Designing a nanobody against an archaeal esterase

This site on an archaeal esterase poses a mixed chemical problem. Hydrophobic helical side chains sit among acidic residues, an arginine and exposed loop backbone, so a binder must cover nonpolar surface while compensating any polar groups it shields from water. All structures and binding effects described here are inferred by computation, not observed in experiments.

Target sequence: MQKAFIFHGTGAGQYDHWFPDIKQKLEEEGIEVAVPEFPTPKAQNLNNWLQVLEHEGLQIDEETVLIGHSTGAVFILNVLERLDFEIKAVFLISGFTGPLNDERFDPLNKTFAEREFDFESIKASAAEIYVFHSGSDPYVPLEKAGELVEDLDANFELVANAGHFNTESGYIEFPELWKKLQKYLE

Starting nanobody sequence: QVQLQESGGGLVQAGGSLRLSCAASGRTFSIYSMGWFRKAPGKEREFVAAIKLRSGRTYYADSVKGRFAFSRDNAKNTVYLQMNSLKPEDTAVYYCVATDRLLSLYYNPEEYDYWGQGTQVTVSS

Numbering is sequential along each chain and follows no antibody scheme. The starting nanobody engages through its binding loops CDR2 and CDR3. In CDR2, Lys52, Arg54 and Ser55 gather around target Asp84, with Lys52 hydrogen bonding to the backbone of target Arg82 and Arg54 forming a salt bridge to target Glu62. In CDR3, Leu103 and Leu105 lie against the target's helices, and Glu111 pairs with target Arg82. Each round edits the best nanobody so far, called the parent, and is compared with it.

1. Leu103Gln and Glu111Gln, both in CDR3, make predicted affinity fall sharply. In the parent, Leu103 rests against target Leu50, Leu53, Glu54 and Arg82, while Glu111 supplies the salt bridge to that arginine. The variant cannot be placed reliably on the target. Making a hydrophobic contact polar and neutralizing a paired charge could each be costly, but their effects are not separated.

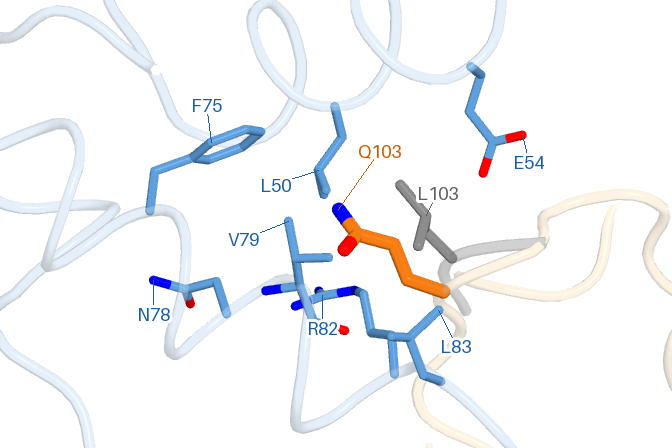
Leu103Gln laid onto the parent's pose, with the old side chain gray, the new one orange, and target residues including Leu50, Glu54 and Arg82 blue. Throughout, dashed lines are the polar contacts of just the one model drawn; the text follows the consensus of the predictions, so the two can differ.

2. Ser55Lys in CDR2 and Leu105Tyr in CDR3 are together predicted to be beneficial. Where serine only lay against target Asp84, Lys55 also makes a backbone hydrogen bond to it and reaches target Phe85. Tyr105 keeps the leucine's contacts with target Glu81 and Arg82. Elsewhere, binder Arg57 settles against target Asp84, and binder Leu103 stops packing against target Arg82. A longer, positive side chain plausibly suits this acidic loop, though either edit could account for the gain. Both are carried forward.

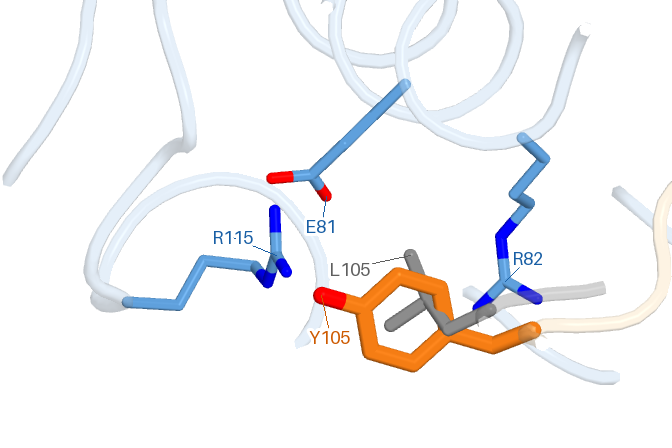
Leu105Tyr beside target Glu81, Arg82 and Arg115.

3. For Arg54Trp in CDR2 with Leu103Val in CDR3, the predicted effect is strongly negative. The parent's Arg54 pairs with target Glu62 and leans on target Phe85, and tryptophan cannot replace that charge. Valine stays hydrophobic but may be too short to reach target Leu50 and Leu53. No dependable complex emerges to test either explanation.

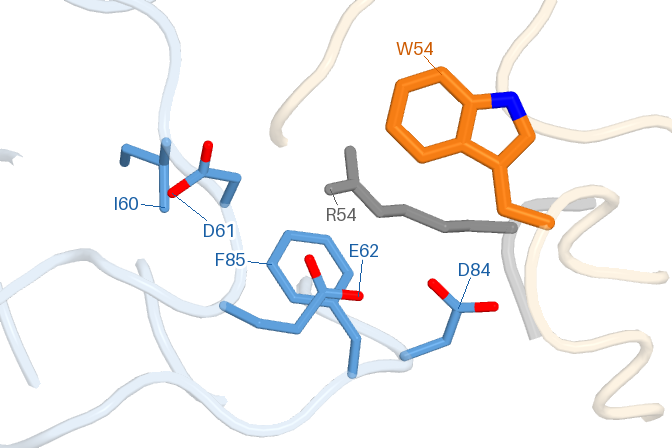
Arg54Trp laid onto the parent's pose, near target Glu62, Asp84 and Phe85.

4. Arg57Pro in CDR2 and Asp100Ser in CDR3 are predicted to be highly damaging. Binder Arg57 hydrogen bonds to the backbone of target Leu83 and contacts target Asp84, whereas binder Asp100 only grazes target Glu54. Proline removes hydrogen bond donors and restricts the backbone, which could disturb CDR2. The variant's placement is uncertain, however, and a role for Asp100 in shaping CDR3 remains possible.

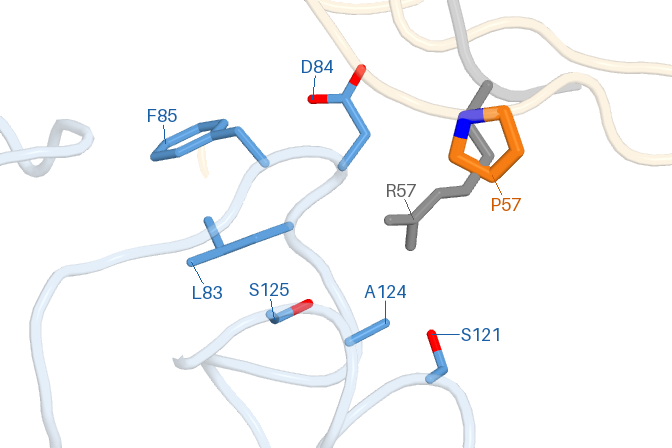
Arg57Pro superimposed on the parent's pose, with target Leu83, Asp84, Ser121 and Ala124.

5. With Leu103Arg and Tyr105Trp in CDR3, predicted affinity falls steeply. Arginine brings a charge to the position that covered target Leu50 and Leu53, and nearby target Glu54 may not repay the cost of burying it. Tryptophan adds bulk where tyrosine met target Glu81 and Arg82. The modelling settles on no clear binding mode, so these are inferences from the parent.

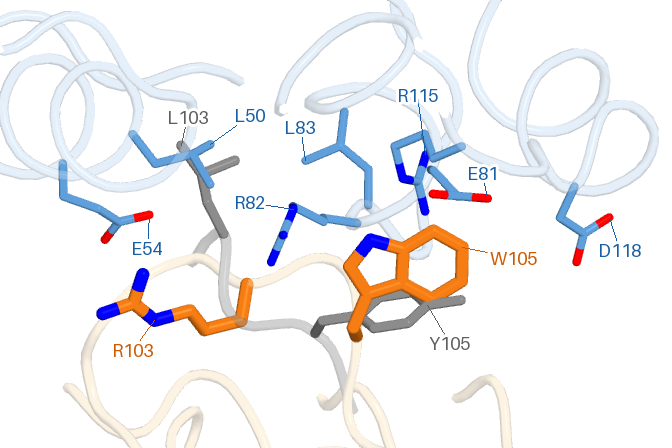
Leu103Arg and Tyr105Trp laid onto the parent's pose, among target Leu50, Glu54, Glu81 and Arg82.

6. Tyr32His in CDR1 and Leu102Phe in CDR3 are predicted to be neutral as a pair. His32 gives up the tyrosine's faint contact with target Gln59. Phe102 preserves the backbone hydrogen bond to target Glu54 and the packing against target Leu83 and Phe85, and extends to target Ile60. There appears to be room for a ring here, but the added contact brings no net predicted gain, and the parent stays.

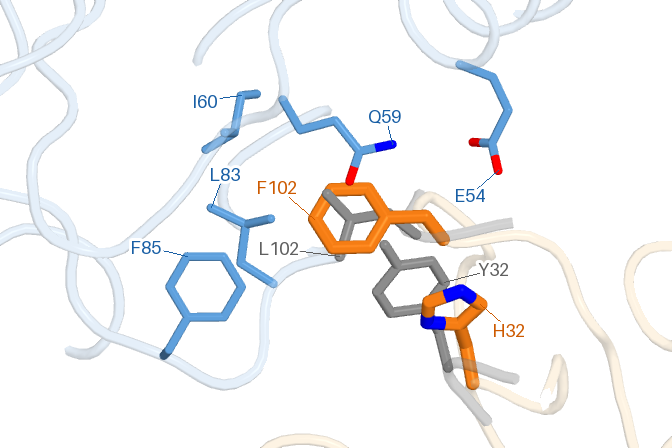
Leu102Phe and Tyr32His with target Glu54, Gln59, Ile60, Leu83 and Phe85.

7. Arg54Gly in CDR2, combined with Leu102Trp and Ser104Lys in CDR3, is predicted to be severely deleterious. Glycine deletes the side chain that pairs with target Glu62. Tryptophan may exceed the space that accommodated phenylalanine, and lysine puts a positive charge where serine brushed target Arg82. Any of these could explain why the variant has no trustworthy docked structure.

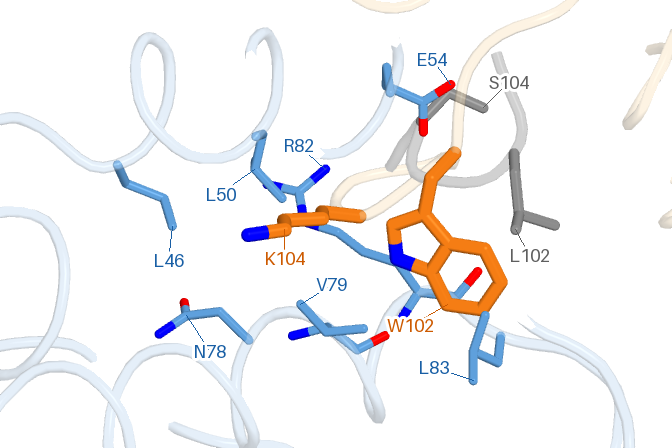
Leu102Trp and Ser104Lys overlaid on the parent's pose, near target Leu50, Glu54, Arg82 and Leu83.

8. The CDR2 edits Leu53Asn and Arg57Asp have a large negative predicted effect. Binder Leu53 makes only glancing contact with target Asp84, but binder Arg57 lies against that residue and bonds to the neighbouring backbone. Aspartate cannot donate the same bond and would probably repel the target's carboxylate. That reading is tentative, since the edits come together and the new contacts cannot be assigned.

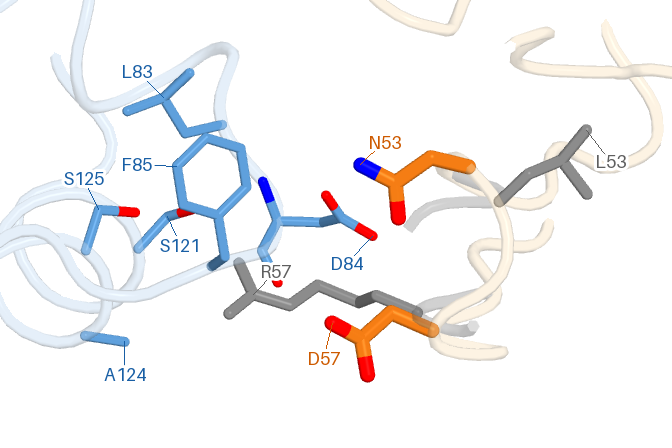
Arg57Asp and Leu53Asn laid onto the parent's pose, beside target Leu83, Asp84 and Phe85.

9. Lys52Arg in CDR2 and Leu103Asp in CDR3 make predicted affinity fall far below the parent's. No reliable arrangement of the complex is found. Aspartate seems poorly matched both to the hydrophobic target Leu50 and Leu53 and to the acidic target Glu54. Arginine keeps the charge of binder Lys52, but its broader tip may not reproduce the hydrogen bond to the backbone of target Arg82.

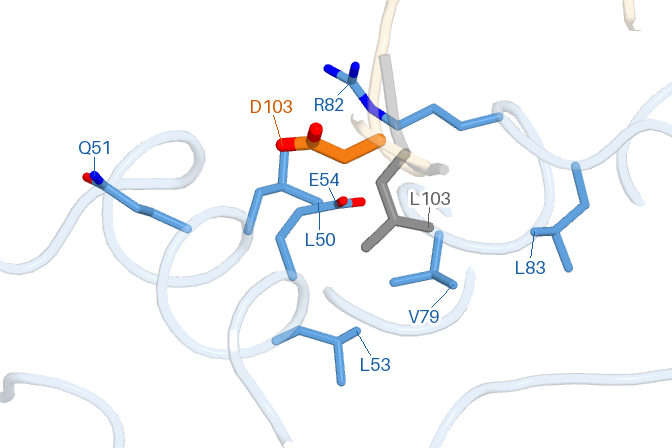
Leu103Asp superimposed on the parent's pose, with target Leu50, Leu53, Glu54 and Val79.

10. Ser104His and Tyr105Arg, neighbours in CDR3, are predicted to be very damaging. In the parent, Ser104 skims target Arg82 and Tyr105 lies along target Glu81 and Arg82. An arginine might pair with the glutamate, but it would also sit near the positive target Arg82 and Arg115, while histidine may crowd the serine's space. The variant's binding geometry is too uncertain to decide between these causes.

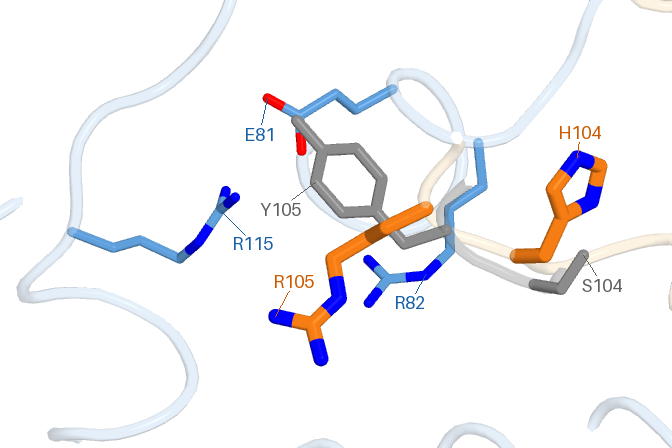
Tyr105Arg and Ser104His near target Glu81, Arg82 and Arg115.

11. With Lys55Arg and Tyr59Leu in CDR2, predicted affinity falls. Arg55 retains the lysine's contacts with target Asp84 and Phe85, and also touches target Ala124 and bonds to its backbone. Leu59 loses the tyrosine's light contact with target Leu83 and Asp84. Meanwhile, binder Arg57 leaves those same residues for a salt bridge to target Asp118 and a hydrogen bond to target Ser121. The new interactions may be worth less than those they displace.

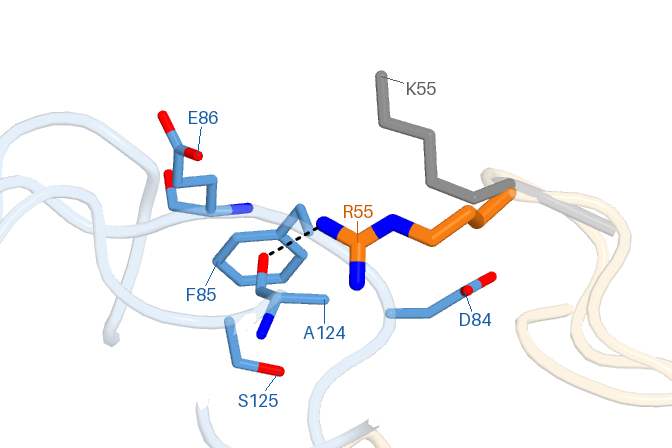
Lys55Arg, with the parent laid onto the new pose, near target Asp84, Phe85 and Ala124.

12. Gly56Pro in CDR2 and Arg101Lys in CDR3 are predicted to be strongly deleterious. Binder Gly56 is barely in contact with target Asp84, but glycine permits backbone angles that proline cannot adopt, so the loop may lose its shape. Lysine preserves the charge of binder Arg101, though perhaps not its fit against target Glu54. With no credible model of the bound variant, neither edit can be singled out.

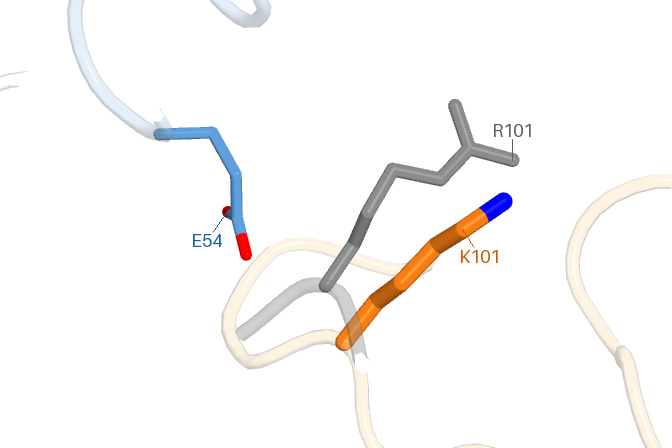
Arg101Lys beside target Glu54.

13. Pairing Lys55Arg with Tyr59Phe in CDR2 gives a negative predicted effect. Arg55 keeps the lysine's contacts and adds hydrogen bonds to the backbone of target Asp84 and Ala124. Binder Leu53 gains a backbone bond to target Asp84, and binder Arg57 bonds to target Ser121, while Phe59 has no stable contact. These contacts do not explain the decline. As in round 11, the cause could be arginine at binder position 55 or loss of the tyrosine hydroxyl at 59.

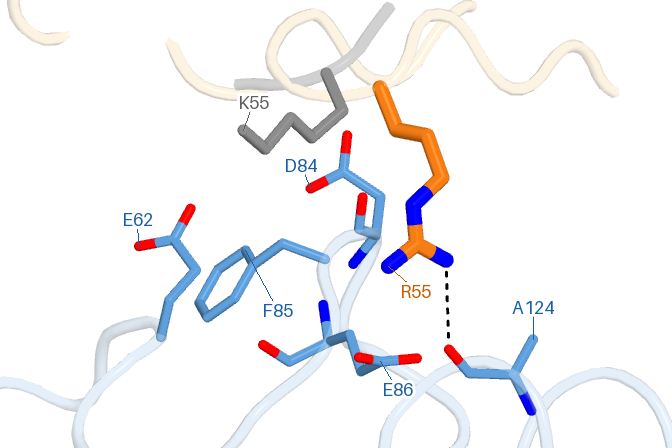
Lys55Arg with target Glu62, Asp84, Phe85 and Ala124.

14. Tyr59Trp in CDR2, with Leu103Phe and Tyr106Arg in CDR3, is predicted to be advantageous. Trp59 replaces a marginal contact with a hydrogen bond to target Ser121. Phe103 keeps the leucine's packing and its backbone bonds to target Glu54 and Arg82, and extends to target Ile60, Val79 and Leu83. Where Tyr106 had no lasting contact, Arg106 forms a salt bridge with target Asp118 and bonds to the backbone of target Glu81. Binder Arg57 gains a bond to the backbone of target Ala124, binder Tyr105 trades packing on target Glu81 for a bond to target Arg115, and binder Leu102 leaves target Phe85. Fuller hydrophobic coverage and new polar pairings may both contribute. All three edits enter the parent.

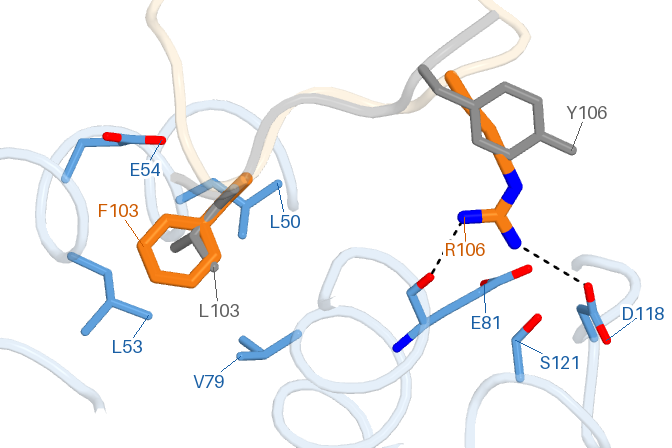
Leu103Phe and Tyr106Arg among target Leu50, Leu53, Val79, Glu81 and Asp118.

15. With Ile31Thr in CDR1 and Glu111Asp in CDR3, predicted affinity rises. Neither isoleucine nor threonine at binder position 31 holds a steady contact. Binder Glu111, which began paired with target Arg82, only grazes target Asn47 in this parent, and Asp111 has no persistent partner. Binder Arg101 regains packing against target Glu54, but the contacts otherwise leave the improvement unexplained. Both edits are kept.

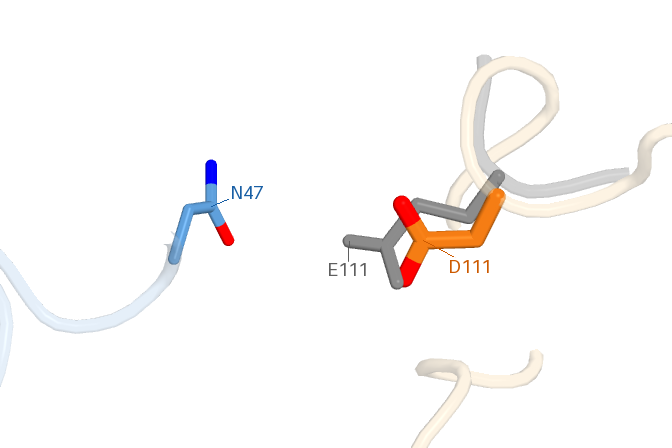
Glu111Asp shown with target Asn47.

16. Lys52Ser and Gly56Ala in CDR2 are predicted to be severely damaging. Ser52 still touches target Asp84 but loses the lysine's bond to the backbone of target Arg82. Ala56 loses the backbone bond that glycine now makes to target Asp84. The backbones of binder Arg54 and Lys55 also release that aspartate, and Lys55 loses its salt bridge with target Glu62. New bonds from binder Leu53 to target Asp84 and from binder Tyr107 to target Asp118 do not appear to compensate. The loop's fit seems to depend on the lysine's reach, the glycine's flexibility or both.

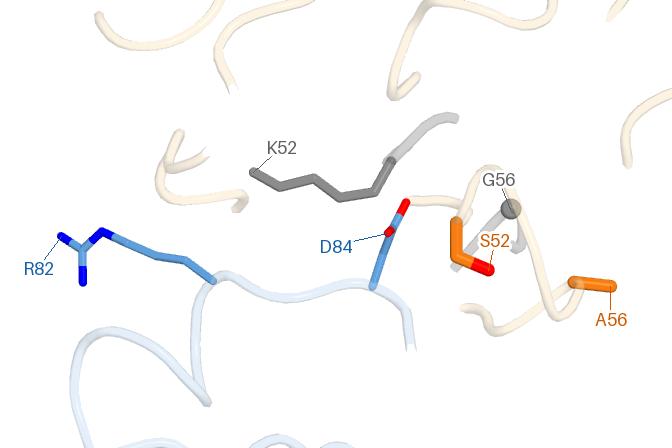
Lys52Ser and Gly56Ala beside target Arg82 and Asp84.

The best design is the parent established in round 15, with predicted affinity far above that of the start. It carries Ile31Thr, Ser55Lys, Tyr59Trp, Leu103Phe, Leu105Tyr, Tyr106Arg and Glu111Asp.

Final nanobody sequence: QVQLQESGGGLVQAGGSLRLSCAASGRTFSTYSMGWFRKAPGKEREFVAAIKLRKGRTWYADSVKGRFAFSRDNAKNTVYLQMNSLKPEDTAVYYCVATDRLFSYRYNPEDYDYWGQGTQVTVSS

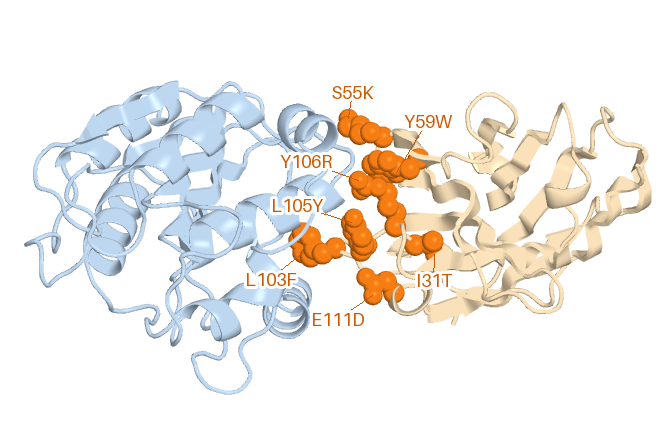
The whole final complex, with the target pale blue, the binder pale orange, and side chains that differ from the start as orange spheres.

The predictions favor a hydrophobic centre in CDR3, flanked by basic residues and hydrogen bond donors. Because every round combines edits, the preferences at single positions remain inferences. Binder position 103 is best served by a large nonpolar side chain, with phenylalanine covering target Leu50, Leu53, Ile60, Val79 and Leu83. Beside it, position 102 accepts leucine or phenylalanine, and the backbone at both positions bonds to target Glu54. At the rim, the favored design sets Tyr105 against target Arg82 and Arg115, Arg106 between target Glu81 and Asp118, and Trp59 within bonding reach of target Ser121.

In CDR2, the predictions favor a positive loop whose backbone wraps target Asp84. Binder Lys52 and Arg57 bond to exposed target backbone, binder Arg54 and Lys55 pair with target Glu62, and binder Gly56 probably permits the turn. The predictions disfavor designs that put a short, polar or charged residue at binder position 103, strip positive charge from CDR2, introduce proline there, replace Gly56 or enlarge Ser104. Extra hydrogen bonds alone do not ensure higher predicted affinity, and the designs that fare best keep both the hydrophobic centre and the hold on target Asp84.